Side-chain changes in a nanobody designed against CEACAM5

The target is an Ig-like C2-type domain of the human cell adhesion molecule CEACAM5.

Target sequence: PDTPIISPPDSSYLSGANLNLSCHSASNPSPQYSWRINGIPQQHTQVLFIAKITPNNNGTYACFVSNLATGRNNSIVKSITVS

Starting nanobody, numbered sequentially along the chain: EVQLVESGGGLVQPGGSLTLSCAASGSTSGLNIMAWYRQAPGKKRELVAGILDNGESFYMDSVKGRFTISRDNAKNSVYLQMNSLRAEDTAVYYCAATRGNIFVGERNLDYWGQGTLVTVSS

The predicted pose of the binder on its target:
């Protein structure tokens, strides 16, 4: 898959905001998406959502995309700061 | 405890519209995130859309612009308006909910309904 993009592009958030990230990659067929937060694997989903965030949610948010038919992978990492 | 009951499924032609409803009953206070999932024959269950108690929503790419999720907190209900339906939208649609603040996958959802079938065919 193409290098994924995490939307929205914002990296800085205020405490109490909602973190609503989506991951997008051009691939045919559509890729499988998954996330890691501070290196810890999460479930397979295109959307990551955390309500009412705090500085405890600071960290690295990585989206991984894979094409199950071809076995090809790609990823992107975003650092999120909550103040 | 929380019970979720879906309704509104049925047979519809391509290009048609359908509205799904999910009513929550029991200990329903504090249900922060409600979501719709779907499972087509032979496929894994996948997220369709979700919505917070403040109305903020999120969608999978393939349904954006066609589906709208909404919720009525006074009735403890969530709705999925499905427009411009396609054959690939054929699935059992499940309502799910949690009191938690975090959603990174279906395991974050504590309560699940029994599902309602939507069939899109000519």
């Amino acid at each position: 898959p193409d290098t994924p993009i995490i939307s929205p592009p914002d990296s800085s958030y205020l405490s109490g905001a909602n973190l609503n990230l989506s991951c997008h990659s051009a691939s045919n067929p559509s890729p499988q998406y998954s996330w890691r937060i501070n290196g810890i694997p999460q479930q397979h989903t295109q959307v990551l959502f955390i309500a009412k965030i705090t500085p405890n949610n600071n960290g690295t948010y990585a989206c991984f995309v894979s094409n199950l038919a071809t076995g090809r992978n790609n990823s992107i990492v975003k650092s999120i700061t909550v103040s | 405890e929380v019970q979720l009951v879906e309704s509104g499924g049925g047979l519809v032609q391509p290009g048609g519209s359908l509205t799904l409803s999910c009513a929550a009953s029991g200990s329903t206070s504090g249900l922060n995130i409600m979501a719709w999932y779907r499972q087509a024959p032979g496929k894994k269950r996948e997220l369709v859309a979700g919505i917070l108690d403040n109305g903020e929503s999120f969608y999978m790419d393939s349904v954006k612009g066609r589906f709208t999720i909404s919720r009525d907190n006074a009735k403890n209900s969530v709705y999925l308006q499905m427009n411009s339906l396609r054959a690939e939208d054929t699935a059992v649609y499940y309502c799910a909910a949690t009191r938690g603040n975090i959603f990174v996958g279906e395991r974050n959802l504590d309560y699940w309904g029994q599902g309602t079938l939507v069939t899109v065919s000519s």

All structures and binding outcomes described here are computed predictions, and none has been measured.

Trial 1. The changes are F103Y+N108S, both in the binder's CDR3. F103 lies against target F49 and shares a backbone hydrogen bond with it, while N108 only grazes target Q43. The variant ranks higher than the starting design and becomes the parent for further changes. Y103 keeps the backbone bond but loses the packing, and S108 remains peripheral, so the contacts do not explain the gain.

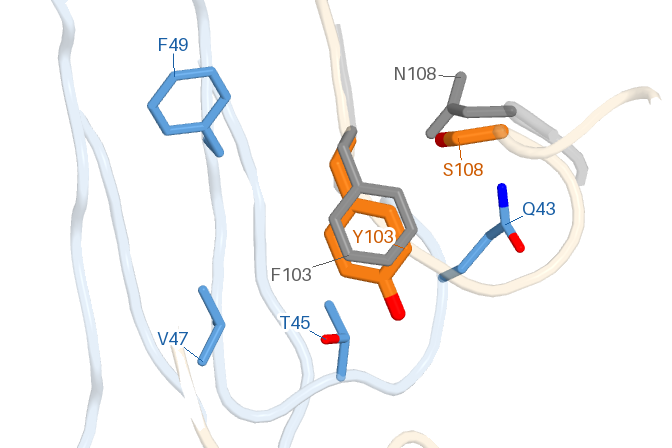
F103Y+N108S beside target Q43, T45, V47 and F49, with old side chains gray, new ones orange and target residues blue. Throughout, dashed lines are the polar contacts of just the one model drawn; the text counts only contacts that most of the models share.

Trial 2. E56Q+E106D alters two glutamates. E56, in CDR2, touches and hydrogen-bonds to target N18, and E106 has a backbone hydrogen bond with target Q43. The result is a far poorer predicted binder, and the parent is kept. The variant cannot be placed reliably on the target. Either the lost charge at 56 or the shorter reach at 106 could be responsible.

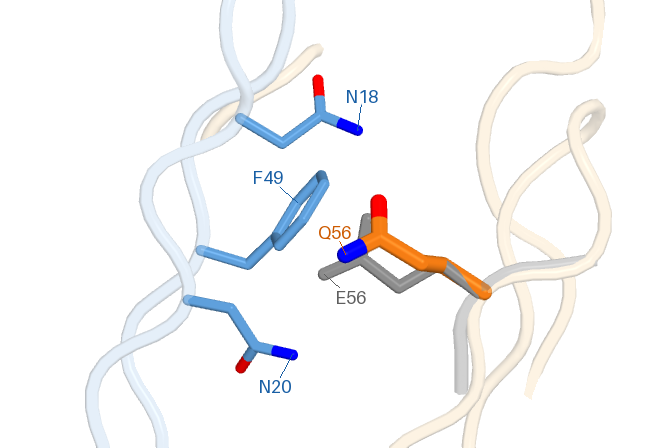
E56Q overlaid on the parent's pose, with target N18, N20 and F49.

Trial 3. Y103T replaces the tyrosine whose backbone pairs with target F49. It ranks far lower and is dropped. No dependable binding pose emerges. Although the parent's bond uses only main-chain atoms, the side chain evidently matters, perhaps because an aromatic ring covers the target strand in a way that a small, branched threonine cannot.

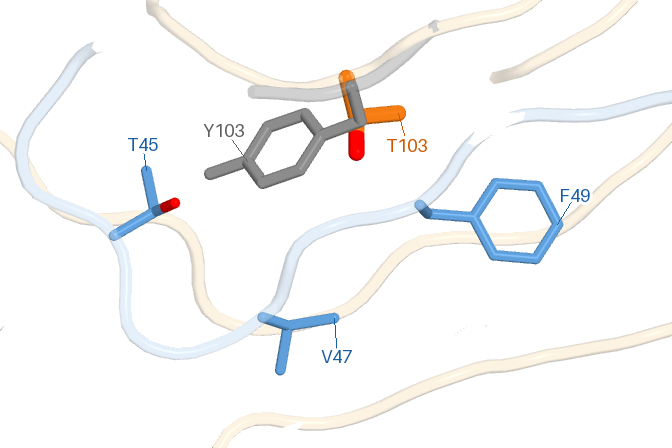
Y103T with target T45, V47 and F49.

Trial 4. L52Q+S108L changes a CDR2 leucine that rests on target F49 and a serine that just brushes target Q43. The parent stays, as this pair ranks far below it. The modelled pose is uncertain. A polar amide is plausibly a poor substitute for leucine beside a phenyl ring, although the larger residue at 108 may also contribute.

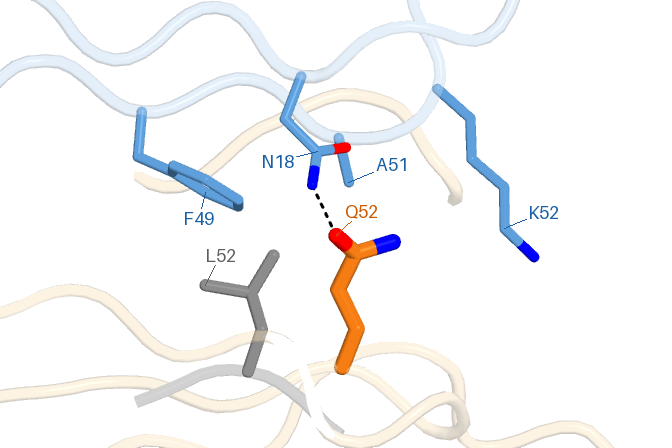
L52Q with target N18, F49, A51 and K52.

Trial 5. N54D+E56D places two aspartates in CDR2, where N54 scarcely reaches target N18 and E56 hydrogen-bonds to it. This is a better predicted binder, and both changes are carried forward. D54 now bonds to target N18, while D56 bonds to target N18 and N20 and contacts F49. Binder S57 adds a backbone bond with target N20, and binder L52 and D61 meet target A51 and Q46, respectively. Short carboxylates seem well placed to accept hydrogen bonds from the two target amides, though neither change can be credited alone.

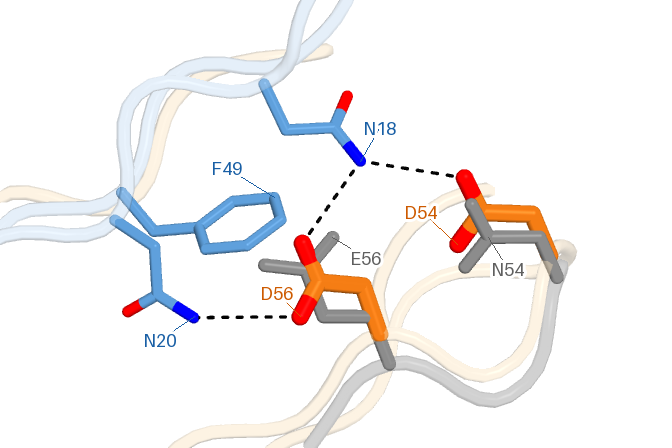
N54D+E56D with target N18, N20 and F49.

Trial 6. Y103F removes the hydroxyl from a residue that, in this parent, touches target V47 and pairs with the backbone of target F49. The variant ranks higher and takes over as parent. F103 retains both contacts and also lies against target F49. Binder N32 gains a hydrogen bond to target K52, and binder L52 and D53 engage target N18. Meanwhile, binder D56 lets go of target N18 and F49, and binder L47 leaves target V47. The plain ring probably suits this nonpolar patch better. That hints that N108S supplied the gain in trial 1, although CDR2 has since changed.

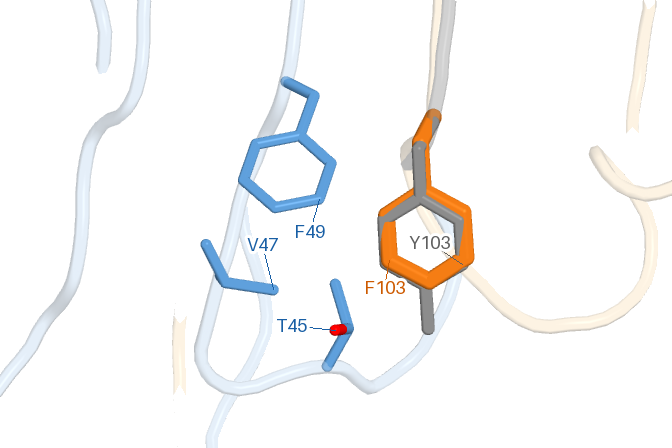
Y103F with target T45, V47 and F49.

Trial 7. N101A trims a CDR3 asparagine that sits against target A51 and pairs with its backbone. Predicted binding is much poorer, so N101 is retained. Alanine preserves the backbone bond but not the packing. Binder N32, I33 and L52 lose contact with target K52, F49 and N18, respectively, while binder L47 and D56 recover their earlier contacts. The asparagine may therefore help position the neighbouring loops as well as cover the target.

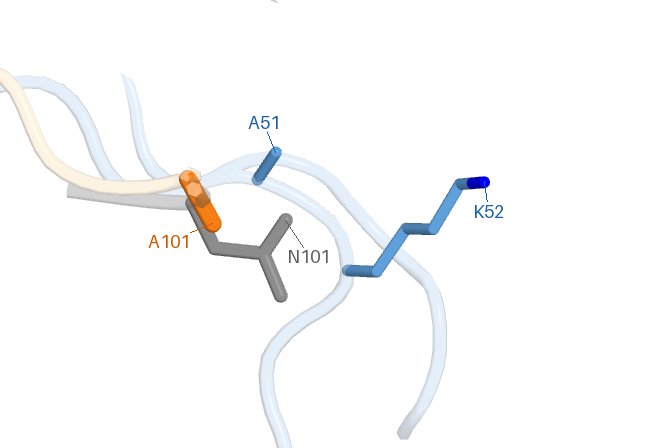
N101A with target A51 and K52.

Trial 8. L52Y+D56E enlarges two CDR2 residues. L52 contacts target N18 and F49, and D56 touches and hydrogen-bonds to target N20. The combination ranks far lower and is set aside. No trustworthy pose is obtained. Since glutamate at 56 is compatible with the starting pose, crowding by tyrosine is a reasonable suspect, but the two effects are not separated.

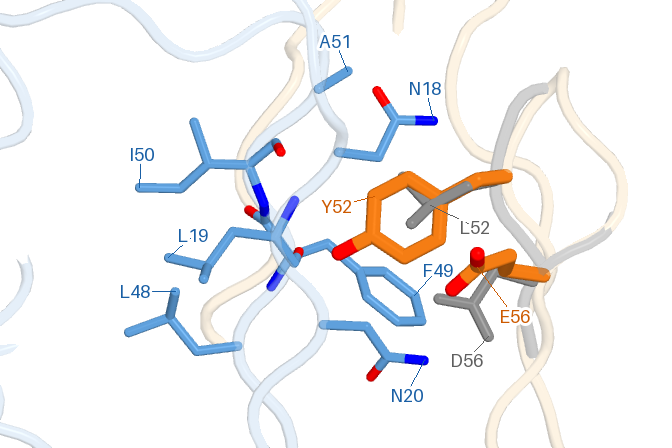
L52Y+D56E overlaid on the parent's pose, with target N18, L19, N20 and L48 to A51.

Trial 9. In N101I+G105L, the asparagine paired with target A51 changes along with a glycine that skims target Q43 and T45. The parent remains the better predicted binder by a wide margin. The variant's placement is unresolved. Branching at 101 might disturb the backbone pairing, or leucine might prevent a turn that glycine allows.

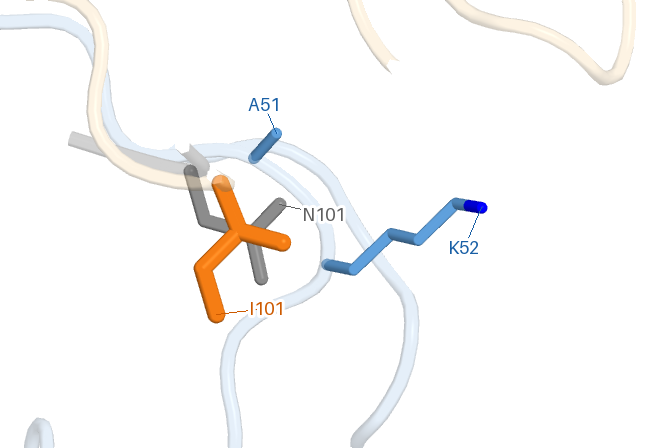
N101I with target A51 and K52.

Trial 10. D56T exchanges the aspartate that contacts and hydrogen-bonds to target N20 for a neutral, branched residue. It ranks far below the parent and is not kept. T56 makes only glancing contact with target N18 and F49. Binder N32 and D53 lose their links to target K52, and D53 its bond to target N18, while binder D61 gains bonds to target H24 and Q46. The aspartate appears to anchor a polar network that a hydroxyl cannot sustain.

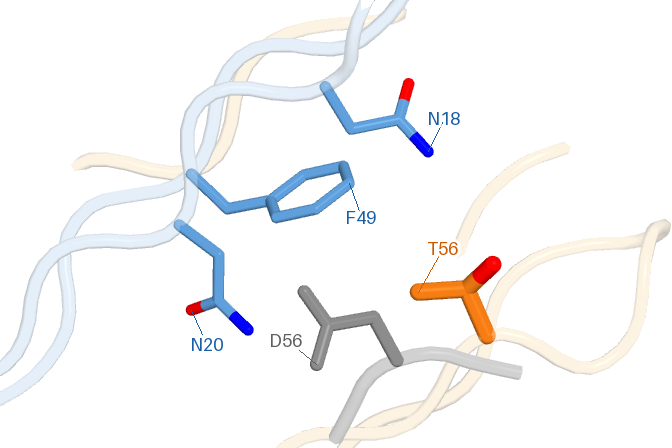
D56T with target N18, N20 and F49.

Trial 11. G50R introduces a long, charged side chain at a CDR2 glycine that lightly touches target F49. The variant is a much poorer predicted binder, and glycine stays. Its pose is too uncertain to interpret. Glycine's contribution is probably the space it leaves for the target's ring, which arginine would fill.

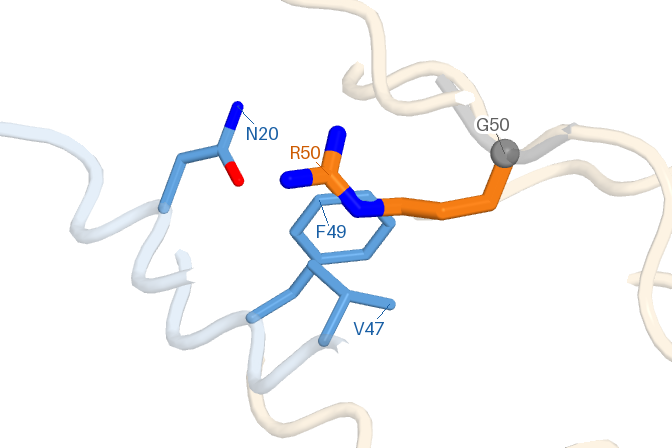
G50R overlaid on the parent's pose, with target N20, V47 and F49.

Trial 12. R99T+R107G removes two CDR3 arginines. R99 has no consistent target contact, whereas R107 lies along target Q43 and makes a backbone hydrogen bond with it. The design ranks far lower, leaving the parent in place. G107 keeps the bond without the packing, and T99 remains unengaged. Lost contact and a looser loop at 107 could explain the drop, though R99 may have a structural role.

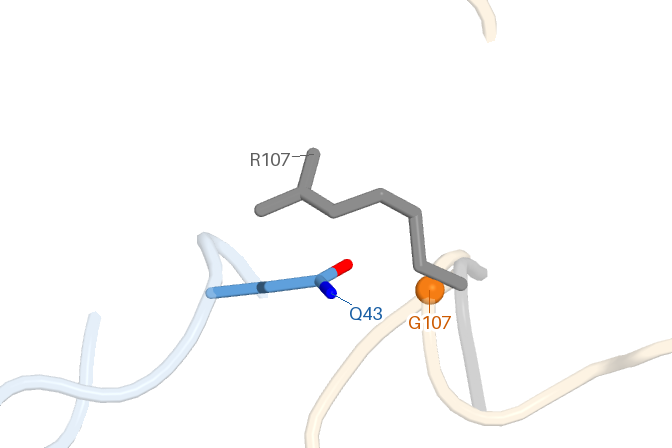
R107G with target Q43.

Trial 13. V104F+R107G combines the same change at the arginine beside target Q43 with a larger residue at 104. V104 nestles against target Q42 and L48 and pairs with the backbone of target Q43. A far poorer predicted binder results, and it is discarded. No clear pose is found. R107G leaves the backbone bond intact in trial 12, so the additional disruption may reflect a ring too large for the valine's site.

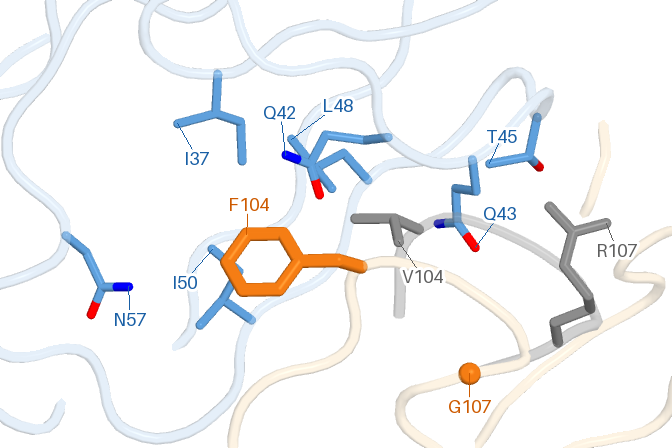
V104F+R107G with target residues including Q42, Q43 and L48.

Trial 14. I33L+L52V reshapes two aliphatic residues. Both I33, in CDR1, and L52 contact target F49, and L52 also reaches target N18. The pair ranks far lower and is not adopted. L33 now only grazes target F49, while V52 holds that contact but loses target N18. The bonds from binder N32 and D53 to the target disappear, although binder L47 and D56 regain contacts. Exact shape seems to matter here as well as hydrophobicity.

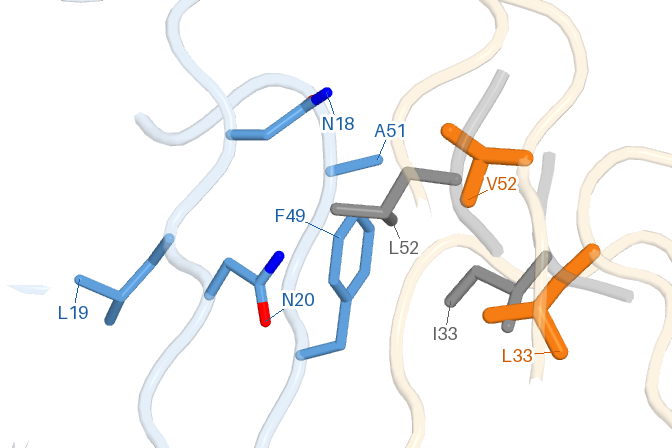
I33L+L52V with target N18, L19, N20, F49 and A51.

Trial 15. D54S+F58P changes an aspartate bonded to target N18 and a phenylalanine spanning target S22, Q46, V47 and F49. Predicted binding is far poorer, so the parent stands. S54 still bonds to target N18, but P58 reaches only target F49. Binder N32 and D53 lose their target bonds, while D56 gains one to target N18. Losing the broad ring, together with proline's backbone constraint, is the likelier cause.

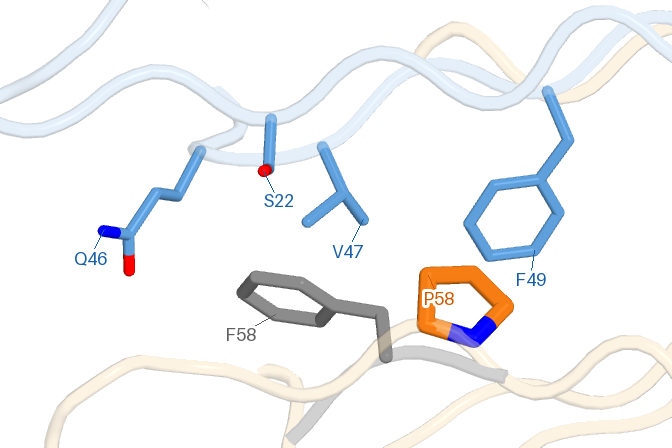
F58P with target S22, Q46, V47 and F49.

Trial 16. I33L+L52W returns to the two aliphatic residues against target F49, now with tryptophan at 52. This variant ranks far beneath the parent and goes no further. The nanobody adopts a different pose, with W52 against target P41, Q42 and Q43 and hydrogen-bonded to the P41 backbone. L33 has no stable contact. The indole probably cannot fit the leucine's site, consistent with the tyrosine variant.

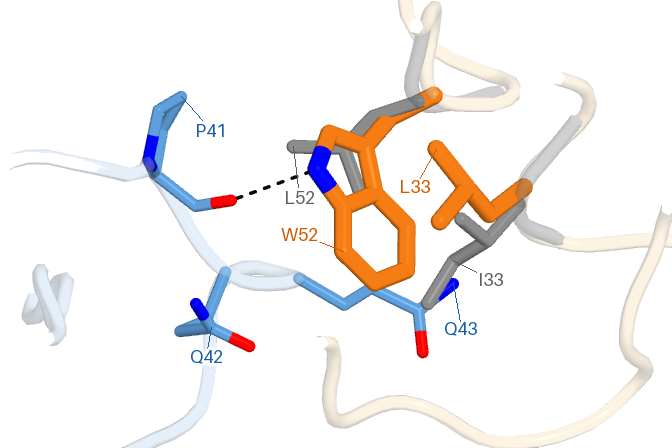
I33L+L52W with target P41, Q42 and Q43, the parent overlaid on the variant's pose.

Trial 17. F58I+V104F removes the ring that spans target S22, Q46, V47 and F49, and adds one where valine meets target Q42 and L48. It is a much poorer predicted binder than the parent, which is retained. The complex has no well-defined pose. Reduced coverage at 58 and crowding at 104 are both plausible, and neither is tested alone.

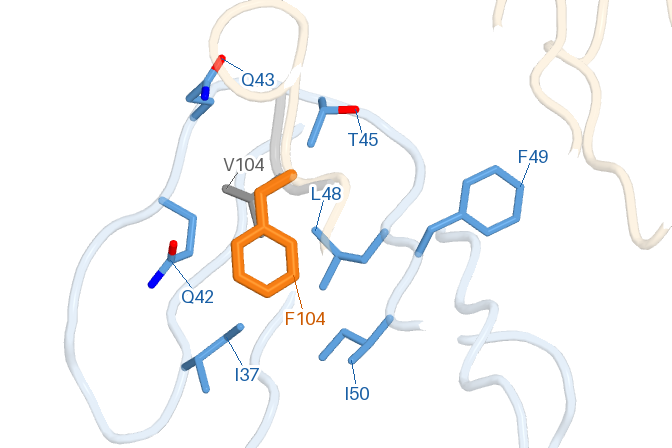
V104F with target residues including Q42, Q43, L48 and F49.

The best design overall comes from trial 6. It differs from the start by N54D+E56D+N108S, with phenylalanine restored at 103, and is a far better predicted binder with a confidently modelled interface.

Final sequence: EVQLVESGGGLVQPGGSLTLSCAASGSTSGLNIMAWYRQAPGKKRELVAGILDDGDSFYMDSVKGRFTISRDNAKNSVYLQMNSLRAEDTAVYYCAATRGNIFVGERSLDYWGQGTLVTVSS

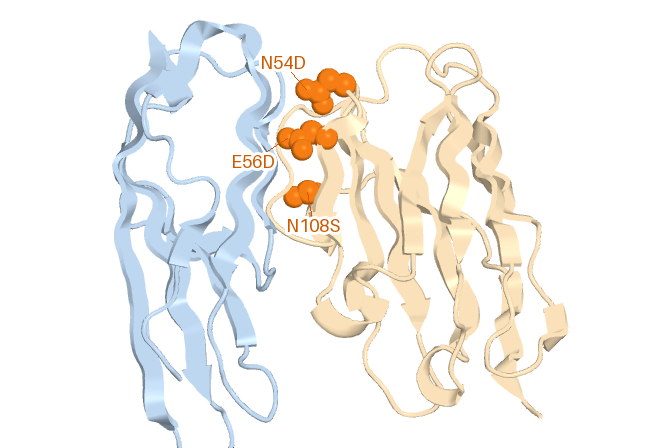
The final complex, with the target pale blue, the binder pale orange and the side chains of N54D+E56D+N108S as orange spheres.

The predictions favor a binder that pairs with the target's exposed backbone and surrounds target F49 with closely fitted nonpolar side chains. Binder N101, F103 and V104 supply the pairing, to target A51, F49 and Q43, and binder E106 and R107 add bonds to target Q43. Single changes support asparagine over alanine at 101, and phenylalanine over tyrosine or threonine at 103. They also support glycine over arginine at 50. Paired changes suggest, less directly, keeping binder I33, L52 and F58 around target F49, a compact valine at 104 and arginine at 107.

Beside this patch, target N18, N20 and K52 are best met in the models by short acidic residues at binder positions 53, 54 and 56, with the clearest evidence at 56. The predictions disfavor added bulk at 50, 52 or 104, a polar residue at 52, and loss of the rings at 58 or 103. Preserving a backbone hydrogen bond does not preserve predicted binding when the side-chain fit around it is lost.